# Designing a minibinder against ribosomal protein L7/L12

The target is the 50S ribosomal protein L7/L12 from Pseudomonas, or possibly one domain of it. Its binding site is an exposed β-strand, flanked by a helix and loops. All structures and changes in binding described here are computed predictions, and none has been measured.

Target sequence: MEHPSMSTDEQEAAAYEETEFVVVLLDAGVKKTDVIKAIRESTGLGLKEAKAIVDAAPAQILTVNSMGAAVAKQNAETIKKILEEAGAKVEIR

Starting binder, 84 residues: SADRPVEVELEDLDGRVRVVRIRARELGRSFLRFLREPNPDGIPGLLQVEFELDEDGRRRPYLANIVKDPDGRLRIVARELPPQ

In silico complex, binder last:
Amino acid sequence: MEHPSMSTDEQEAAAYEETEFVVVLLDAGVKKTDVIKAIRESTGLGLKEAKAIVDAAPAQILTVNSMGAAVAKQNAETIKKILEEAGAKVEIR
Amino acid sequence: SADRPVEVELEDLDGRVRVVRIRARELGRSFLRFLREPNPDGIPGLLQVEFELDEDGRRRPYLANIVKDPDGRLRIVARELPPQ
Repeated sequence: MEHPSMSTDEQEAAAYEETEFVVVLLDAGVKKTDVIKAIRESTGLGLKEAKAIVDAAPAQILTVNSMGAAVAKQNAETIKKILEEAGAKVEIR
Repeated sequence: SADRPVEVELEDLDGRVRVVRIRARELGRSFLRFLREPNPDGIPGLLQVEFELDEDGRRRPYLANIVKDPDGRLRIVARELPPQ
């Protein structure tokens, strides 16, 4: 038997199938301050980082990953709903 | 690499906060990819992942919010999830 190689960070990390959703800010709309606040509350970002995302739209806000597809989707949908209530256009991919 | 130590601020169910160092692989494949991929200029990278740690003979689940600033510095804050 050969020794185990230094192979495989990715194999060890990928021993379990993960589910991933991407939340994309398509358009911050006219209430940019409200959208900035909603991003900060949903993600824990500082003001400068959240403003940078809003100013860069269309931009990816975050990737949500979970061991269960239903949980990851629910987390992503919650963030989308909060941002839409603030006036943004948001897509989950 | 997956063996790279990262600092994680953990909050348990009782609200106690501690800083631990764990191997990057503990945060999963999405985190390892996140480390490799560059941020867009001027925009932080943001990742939210669930992961588990073996503590006191039990696997305890956490939800991490991870920020990578444009300099590549990481801030990882996690809270313990209640039993489902």

In the starting model, binder strand 3 pairs its backbone with target T63 and N65. Binder helix 1 meets target E18 and E20, while binder L46 and V67 rest against the patch around target L45.

Each variant is compared with the baseline, the best design so far. Substitutions always refer to the binder.

## L46V, P61A and D69E

Q: Binder L46, on strand 3, packs against target T43, L45, I61 and L62. P61 and D69, on strand 4, make no steady contact. How does a variant with L46V, P61A and D69E fare in the prediction?

A: It fares far better and becomes the baseline. V46 gives up target I61 but keeps the rest, including its backbone pairing with target T63. E69 sits near the like-charged target E49, which gains a salt bridge from binder R75. Binder E52 reaches target M67, while binder I43 and P44 let go of target A56 and I53. Valine favors β-strands and proline disrupts them, so the sheet may be steadier, though no substitution is tested alone.

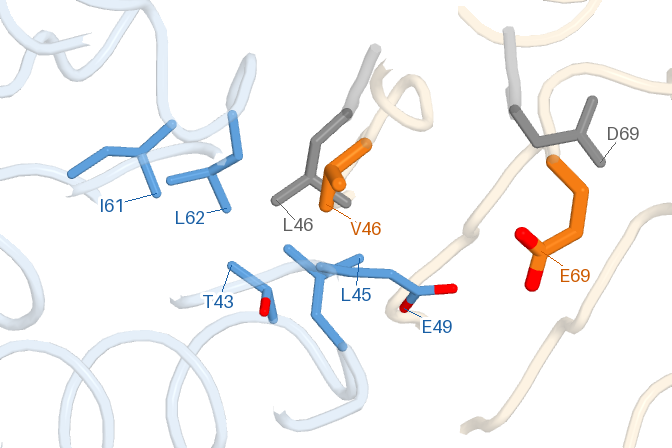
L46V and D69E near target T43, L45, E49, I61 and L62, with old side chains gray, new ones orange and target residues blue. Throughout, dashed lines are the polar contacts of just the one model drawn; the text goes by what most predictions agree on, which may be fewer bonds.

## V46M, L47T and E69H

Q: Binder V46 sits on the target's L45 patch, neighboring L47 lies against target T63, and E69 is near target E49. Do V46M, L47T and E69H raise predicted binding?

A: They don't; they lower it. M46 reaches target I61, T47 hydrogen-bonds to target T63 and N65, and H69 bonds to target E49. However, the pose shifts, breaking the R75 salt bridge and the bond from binder S30 to target N65. The new contacts may not make up for that displacement.

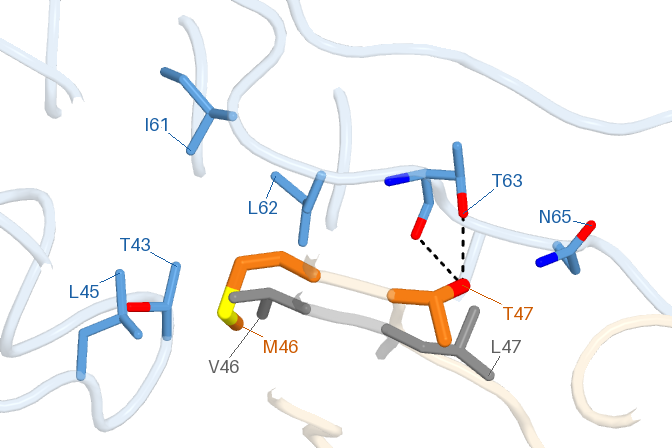
V46M and L47T beside target T43, L45, I61, L62, T63 and N65.

## V49N and R75H

Q: Binder V49, on strand 3, only grazes target N65. R75, on strand 5, bonds to target E49 and the backbone of target G44. Are V49N and R75H predicted to harm or help the complex?

A: They help, and both enter the baseline. N49 hydrogen-bonds to target N65, while H75 has no lasting contact. Binder E50 takes over from E52 against target M67. Pairing one amide with another plausibly suits this polar spot, and the salt bridge appears dispensable.

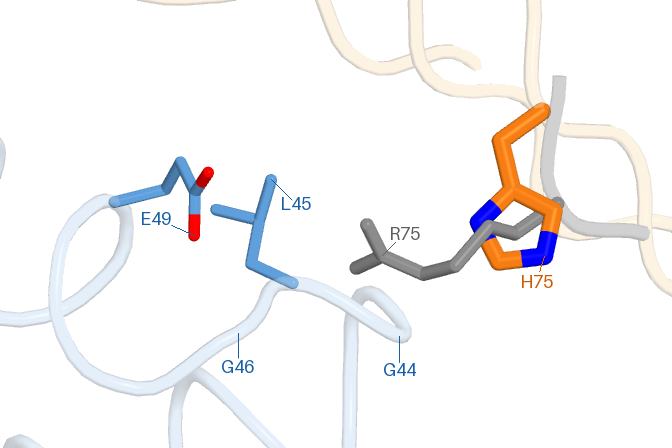
R75H near target G44, L45, G46 and E49.

## E50D and R73S

Q: Binder E50, on strand 3, touches target S66 and M67, hydrogen-bonding to the serine and to the methionine's backbone. R73, on strand 5, has no steady partner. Would a variant with E50D and R73S bind more weakly or more strongly?

A: More strongly, the model suggests, so both are carried forward. D50 keeps the hydrogen bonds but no longer packs against M67, and S73 stays out of contact. A shorter acid may hold those bonds with less flexibility to lose, although R73S could also contribute.

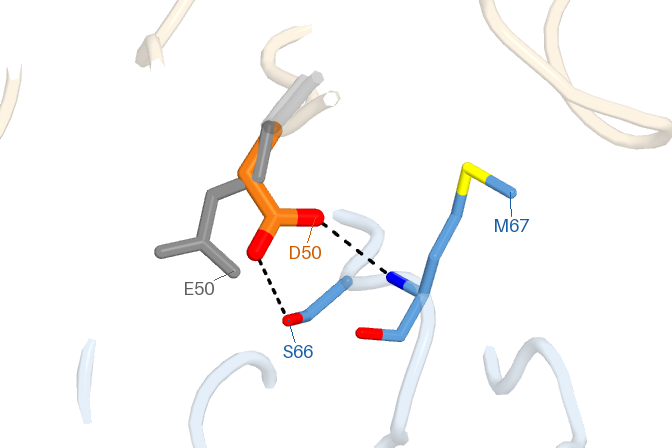
E50D beside target S66 and M67.

## P5L, E11R and N49V

Q: Binder P5 and E11, on strand 1, have no steady contact, while N49 hydrogen-bonds to target N65. How do P5L, E11R and N49V compare with the baseline?

A: They fare worse in the prediction. L5 and R11 stay clear of the target, and binder R29 picks up target Y16. V49 merely brushes target N65. Valine cannot make the side-chain hydrogen bond, which is the likeliest cause.

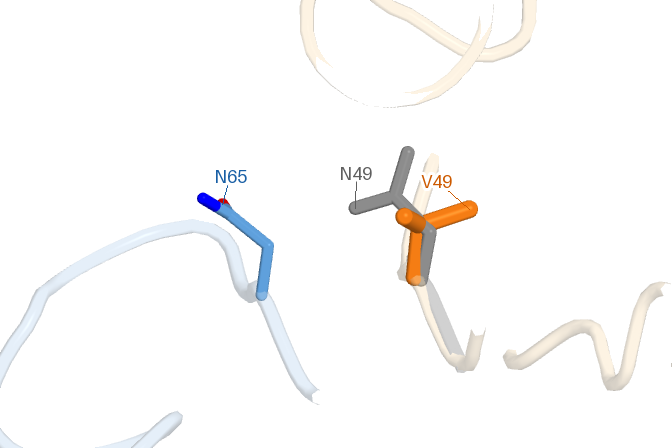
N49V beside target N65, with the old binder laid onto the new pose.

## E26D and S30L

Q: Binder E26, in a loop, skims target M67. S30, in helix 1, hydrogen-bonds to target E18 and E20 and nestles against target N65. Do E26D and S30L improve computed binding?

A: No, they lower it sharply. The pose moves, and neither new residue holds on to the target. Leucine is bulkier than serine and lacks its hydroxyl, so it probably fits this polar spot badly, though E26D may share the blame.

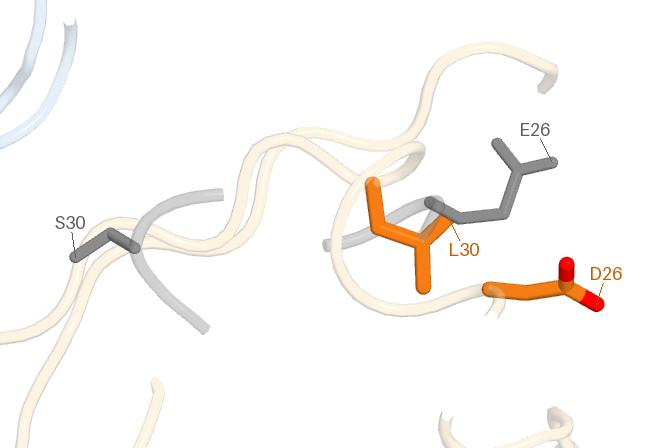
S30L and E26D, with the old binder laid onto the new pose and no target residue close enough to draw.

## E26T, G28R and R33Q

Q: Binder loop residues E26 and G28 lightly touch target M67, and G28 also brushes target E18. R33, in helix 1, forms a salt bridge with target E20. Are E26T, G28R and R33Q helpful or harmful?

A: Very harmful, by prediction. The model cannot place the binder reliably, so there are no new contacts to read. Glutamine removes the charge facing target E20, and arginine may crowd a loop that had only glycine there.

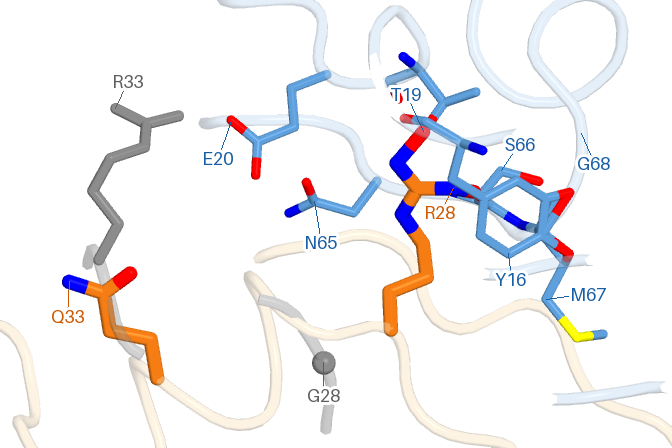
G28R and R33Q with target Y16, T19, E20 and N65 through G68.

## P5L, N49V and D50E

Q: Binder P5 is out of contact, while N49 and D50 hold target N65, S66 and M67. Would P5L, N49V and D50E weaken or strengthen binding?

A: The variant is expected to bind far more weakly. L5 touches nothing steadily, and V49 loses the bond to target N65. E50 still bonds to target S66 but misses the M67 backbone. This end of the paired strand probably loosens.

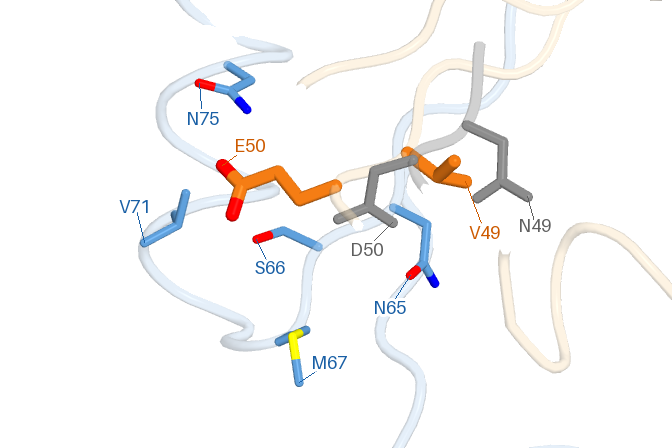
D50E and N49V near target N65, S66, M67, V71 and N75.

## N49V and D50E

Q: Binder N49 bonds to target N65, and D50 to target S66 and M67. How do N49V and D50E fare when P5 is left in place?

A: Far worse than the baseline, in the model. The bonds to target N65 and the M67 backbone disappear again, although E50 packs against target S66 and binder E52 reaches M67. The drop therefore does not require P5L, which supports the value of N49 and D50 together.

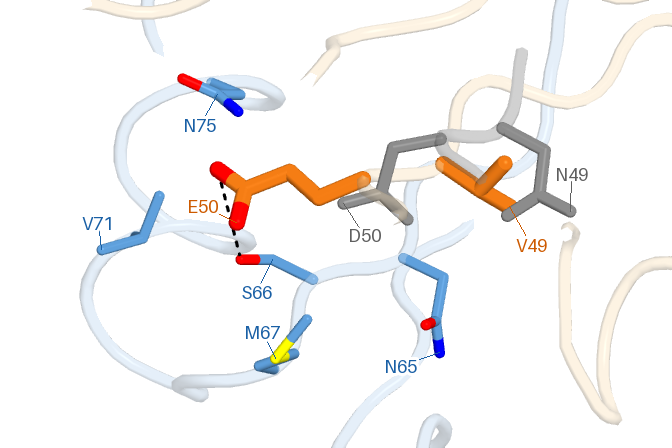
D50E and N49V alongside target N65, S66, M67, V71 and N75.

## S30D, L47Y and Q48S

Q: Binder S30 bonds to target E18 and E20, L47 rests on target T63, and Q48 pairs its backbone with target T63 and N65. Do S30D, L47Y and Q48S raise predicted binding?

A: They don't; it falls steeply, and no dependable pose emerges. Aspartate would bring negative charge toward the target's glutamates, and the other substitutions could disturb the paired strand. Their effects cannot be separated.

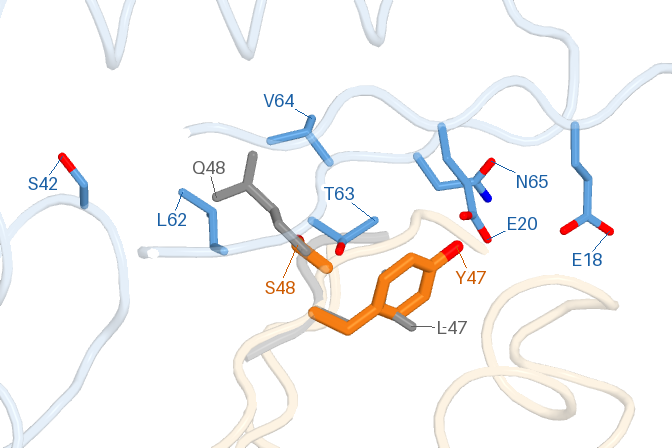
Q48S and L47Y, laid onto the earlier pose, near target E18, E20, S42 and L62 through N65.

## R29Y, S30D and N65F

Q: Binder R29 and S30 bond through their backbones to target E18, and S30 also bonds to target E20. The binder's own N65, on strand 4, touches target T43. Do R29Y, S30D and N65F harm or help?

A: They are predicted to do substantial harm. Y29 and D30 pack against target Y16, and F65 covers target S42 and T43. The helix 1 residues lose their bonds to E18 and E20, and binder N49 loses its bond to target N65. Charge repulsion at D30 is a plausible contributor.

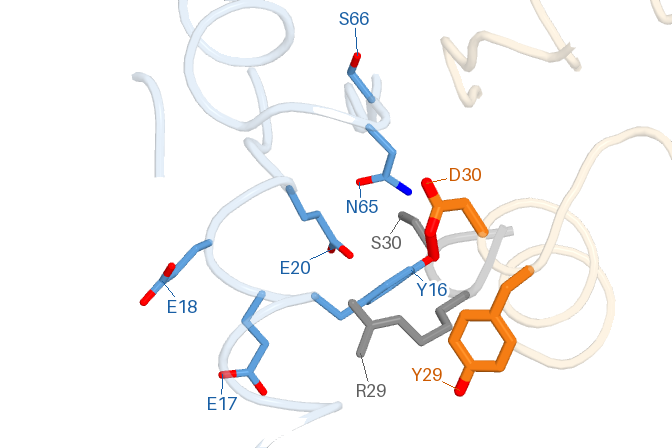
S30D and R29Y near target Y16, E17, E18, E20, N65 and S66.

## Q48H and V67M

Q: Binder Q48 pairs with the target strand, and V67, on strand 4, leans on target L45. Would Q48H and V67M give weaker or stronger binding?

A: Much weaker, according to the prediction. H48 keeps the pairing, reaches target L62 and bonds to the backbone of target S42. M67 of the binder still touches target L45, and binder N65 trades packing against target T43 for a backbone hydrogen bond. These contacts do not explain the drop.

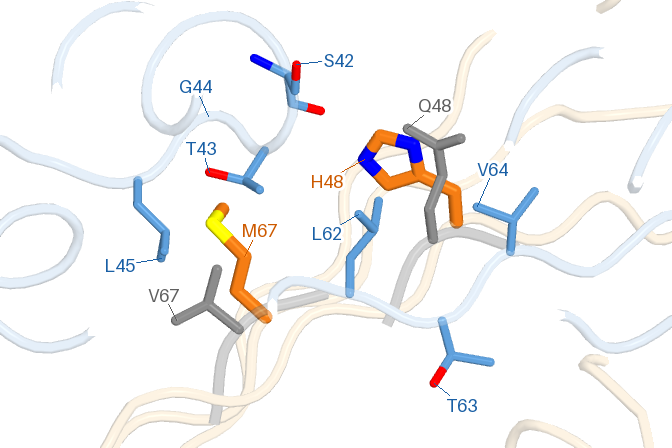
Q48H and V67M near target S42 through L45 and L62 through V64.

## L27V and R33H

Q: Binder L27, in the loop before helix 1, grazes target M67, and R33 forms the salt bridge with target E20. How does the L27V and R33H variant fare?

A: Far worse in the prediction, with no trustworthy placement on the target. Histidine is shorter than arginine and mostly uncharged, so losing the bridge is a reasonable explanation. As with R33Q, the loop changes too, leaving the cause uncertain.

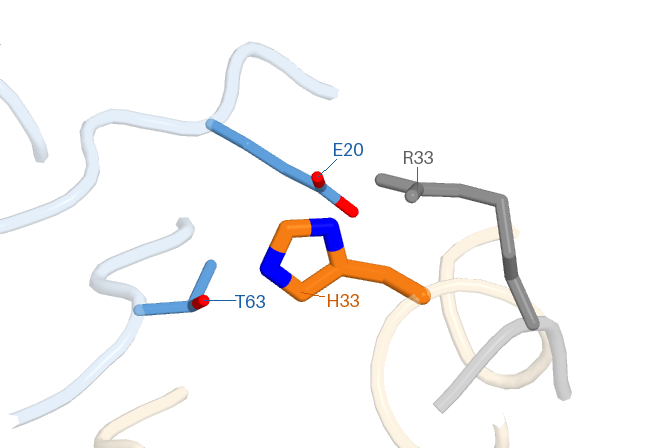
R33H, laid onto the earlier pose, near target E20 and T63.

## R29H, Q48F and D50F

Q: Binder R29 bonds to target E18, Q48 pairs with target T63 and N65, and D50 bonds to target S66 and M67. Do R29H, Q48F and D50F increase computed binding?

A: No, they greatly reduce it, and the pose is unresolved. Phenylalanine cannot supply aspartate's side-chain hydrogen bonds, and the new rings may crowd the strand edge.

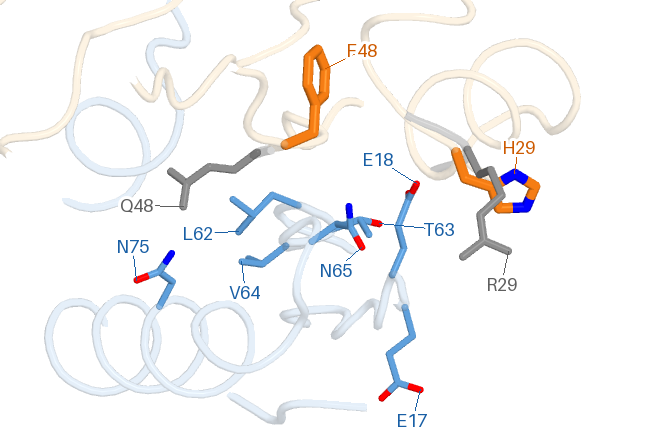
R29H and Q48F, laid onto the earlier pose, near target E17, E18, L62 through N65, and N75.

## N49L, V67L and E69K

Q: Binder N49 bonds to target N65, V67 touches target L45, and E69 lies near the like-charged target E49. Are N49L, V67L and E69K harmful or helpful?

A: Strongly harmful, as modelled. The pose shifts and L49 loses the hydrogen bond, as valine does. L67 stays on target L45, and binder N65 bonds to the backbone of target T43. K69 hardly reaches target E49, so reversing the charge yields no salt bridge.

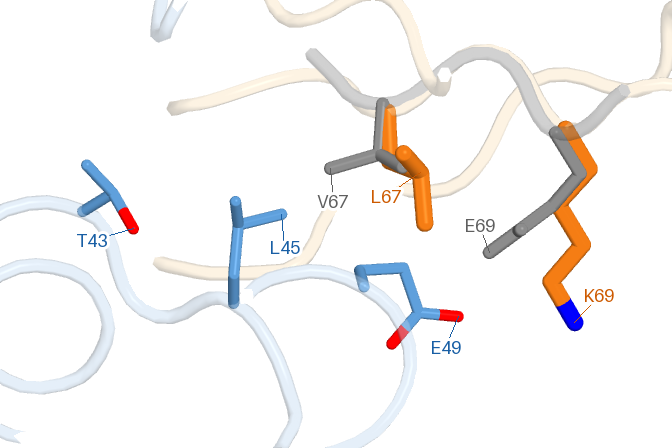
V67L and E69K near target T43, L45 and E49.

## L27N and D50N

Q: Binder L27 brushes target M67, and D50 bonds to target S66 and the M67 backbone. Would L27N and D50N bind more weakly or more strongly?

A: Far more weakly, the model suggests, and it finds no convincing pose. A neutral amide may accept those hydrogen bonds less well than a carboxylate. Alternatively, losing leucine may unsettle the binder's loop.

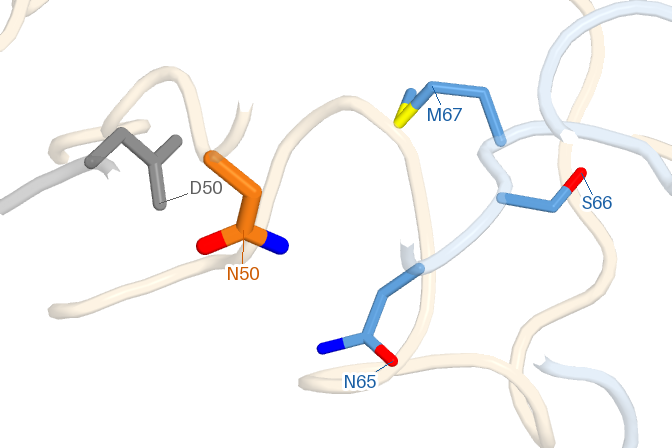
D50N beside target N65, S66 and M67.

## What this target wants

The best design overall is the E50D and R73S variant, which also carries L46V, P61A, D69E, V49N and R75H. It is predicted to bind far better than the start, with a confidently modelled interface.

Final sequence: SADRPVEVELEDLDGRVRVVRIRARELGRSFLRFLREPNPDGIPGVLQNDFELDEDGRRRAYLANIVKEPDGSLHIVARELPPQ

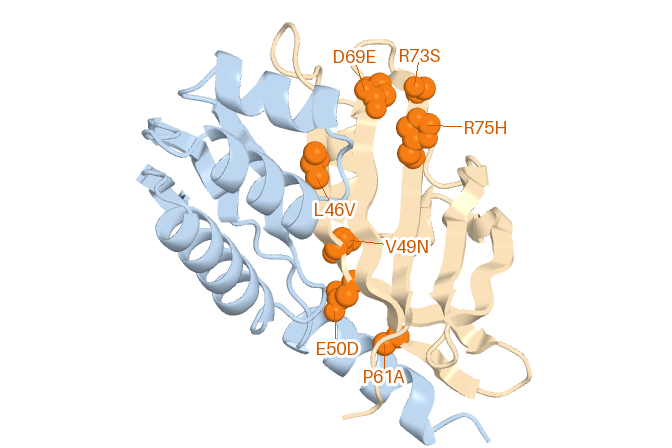
The final complex, with the target pale blue, the binder pale orange and side chains that differ from the start as orange spheres.

The predictions favor a binder strand whose backbone, at positions 46 and 48, pairs with target T63 and N65. At one end, compact valines at binder 46 and 67 cover target L45, while binder L47 rests on target T63. At the other end, short polar side chains do best: binder N49 for target N65, and binder D50 for target S66 and the M67 backbone.

They also favor keeping helix 1 matched to the acidic target E18 and E20, through the backbone of binder R29, a small hydroxyl at 30 and arginine at 33.

Variants with a hydrophobic residue at binder 49, bulk or negative charge at 30, rings at 48, larger residues at 67, or a replacement for R33 or D50 all fare worse in the model. Because the substitutions come in groups, these warnings are inferences. Extra contacts alone do not ensure better predicted binding, especially when they displace the polar bonds already in place.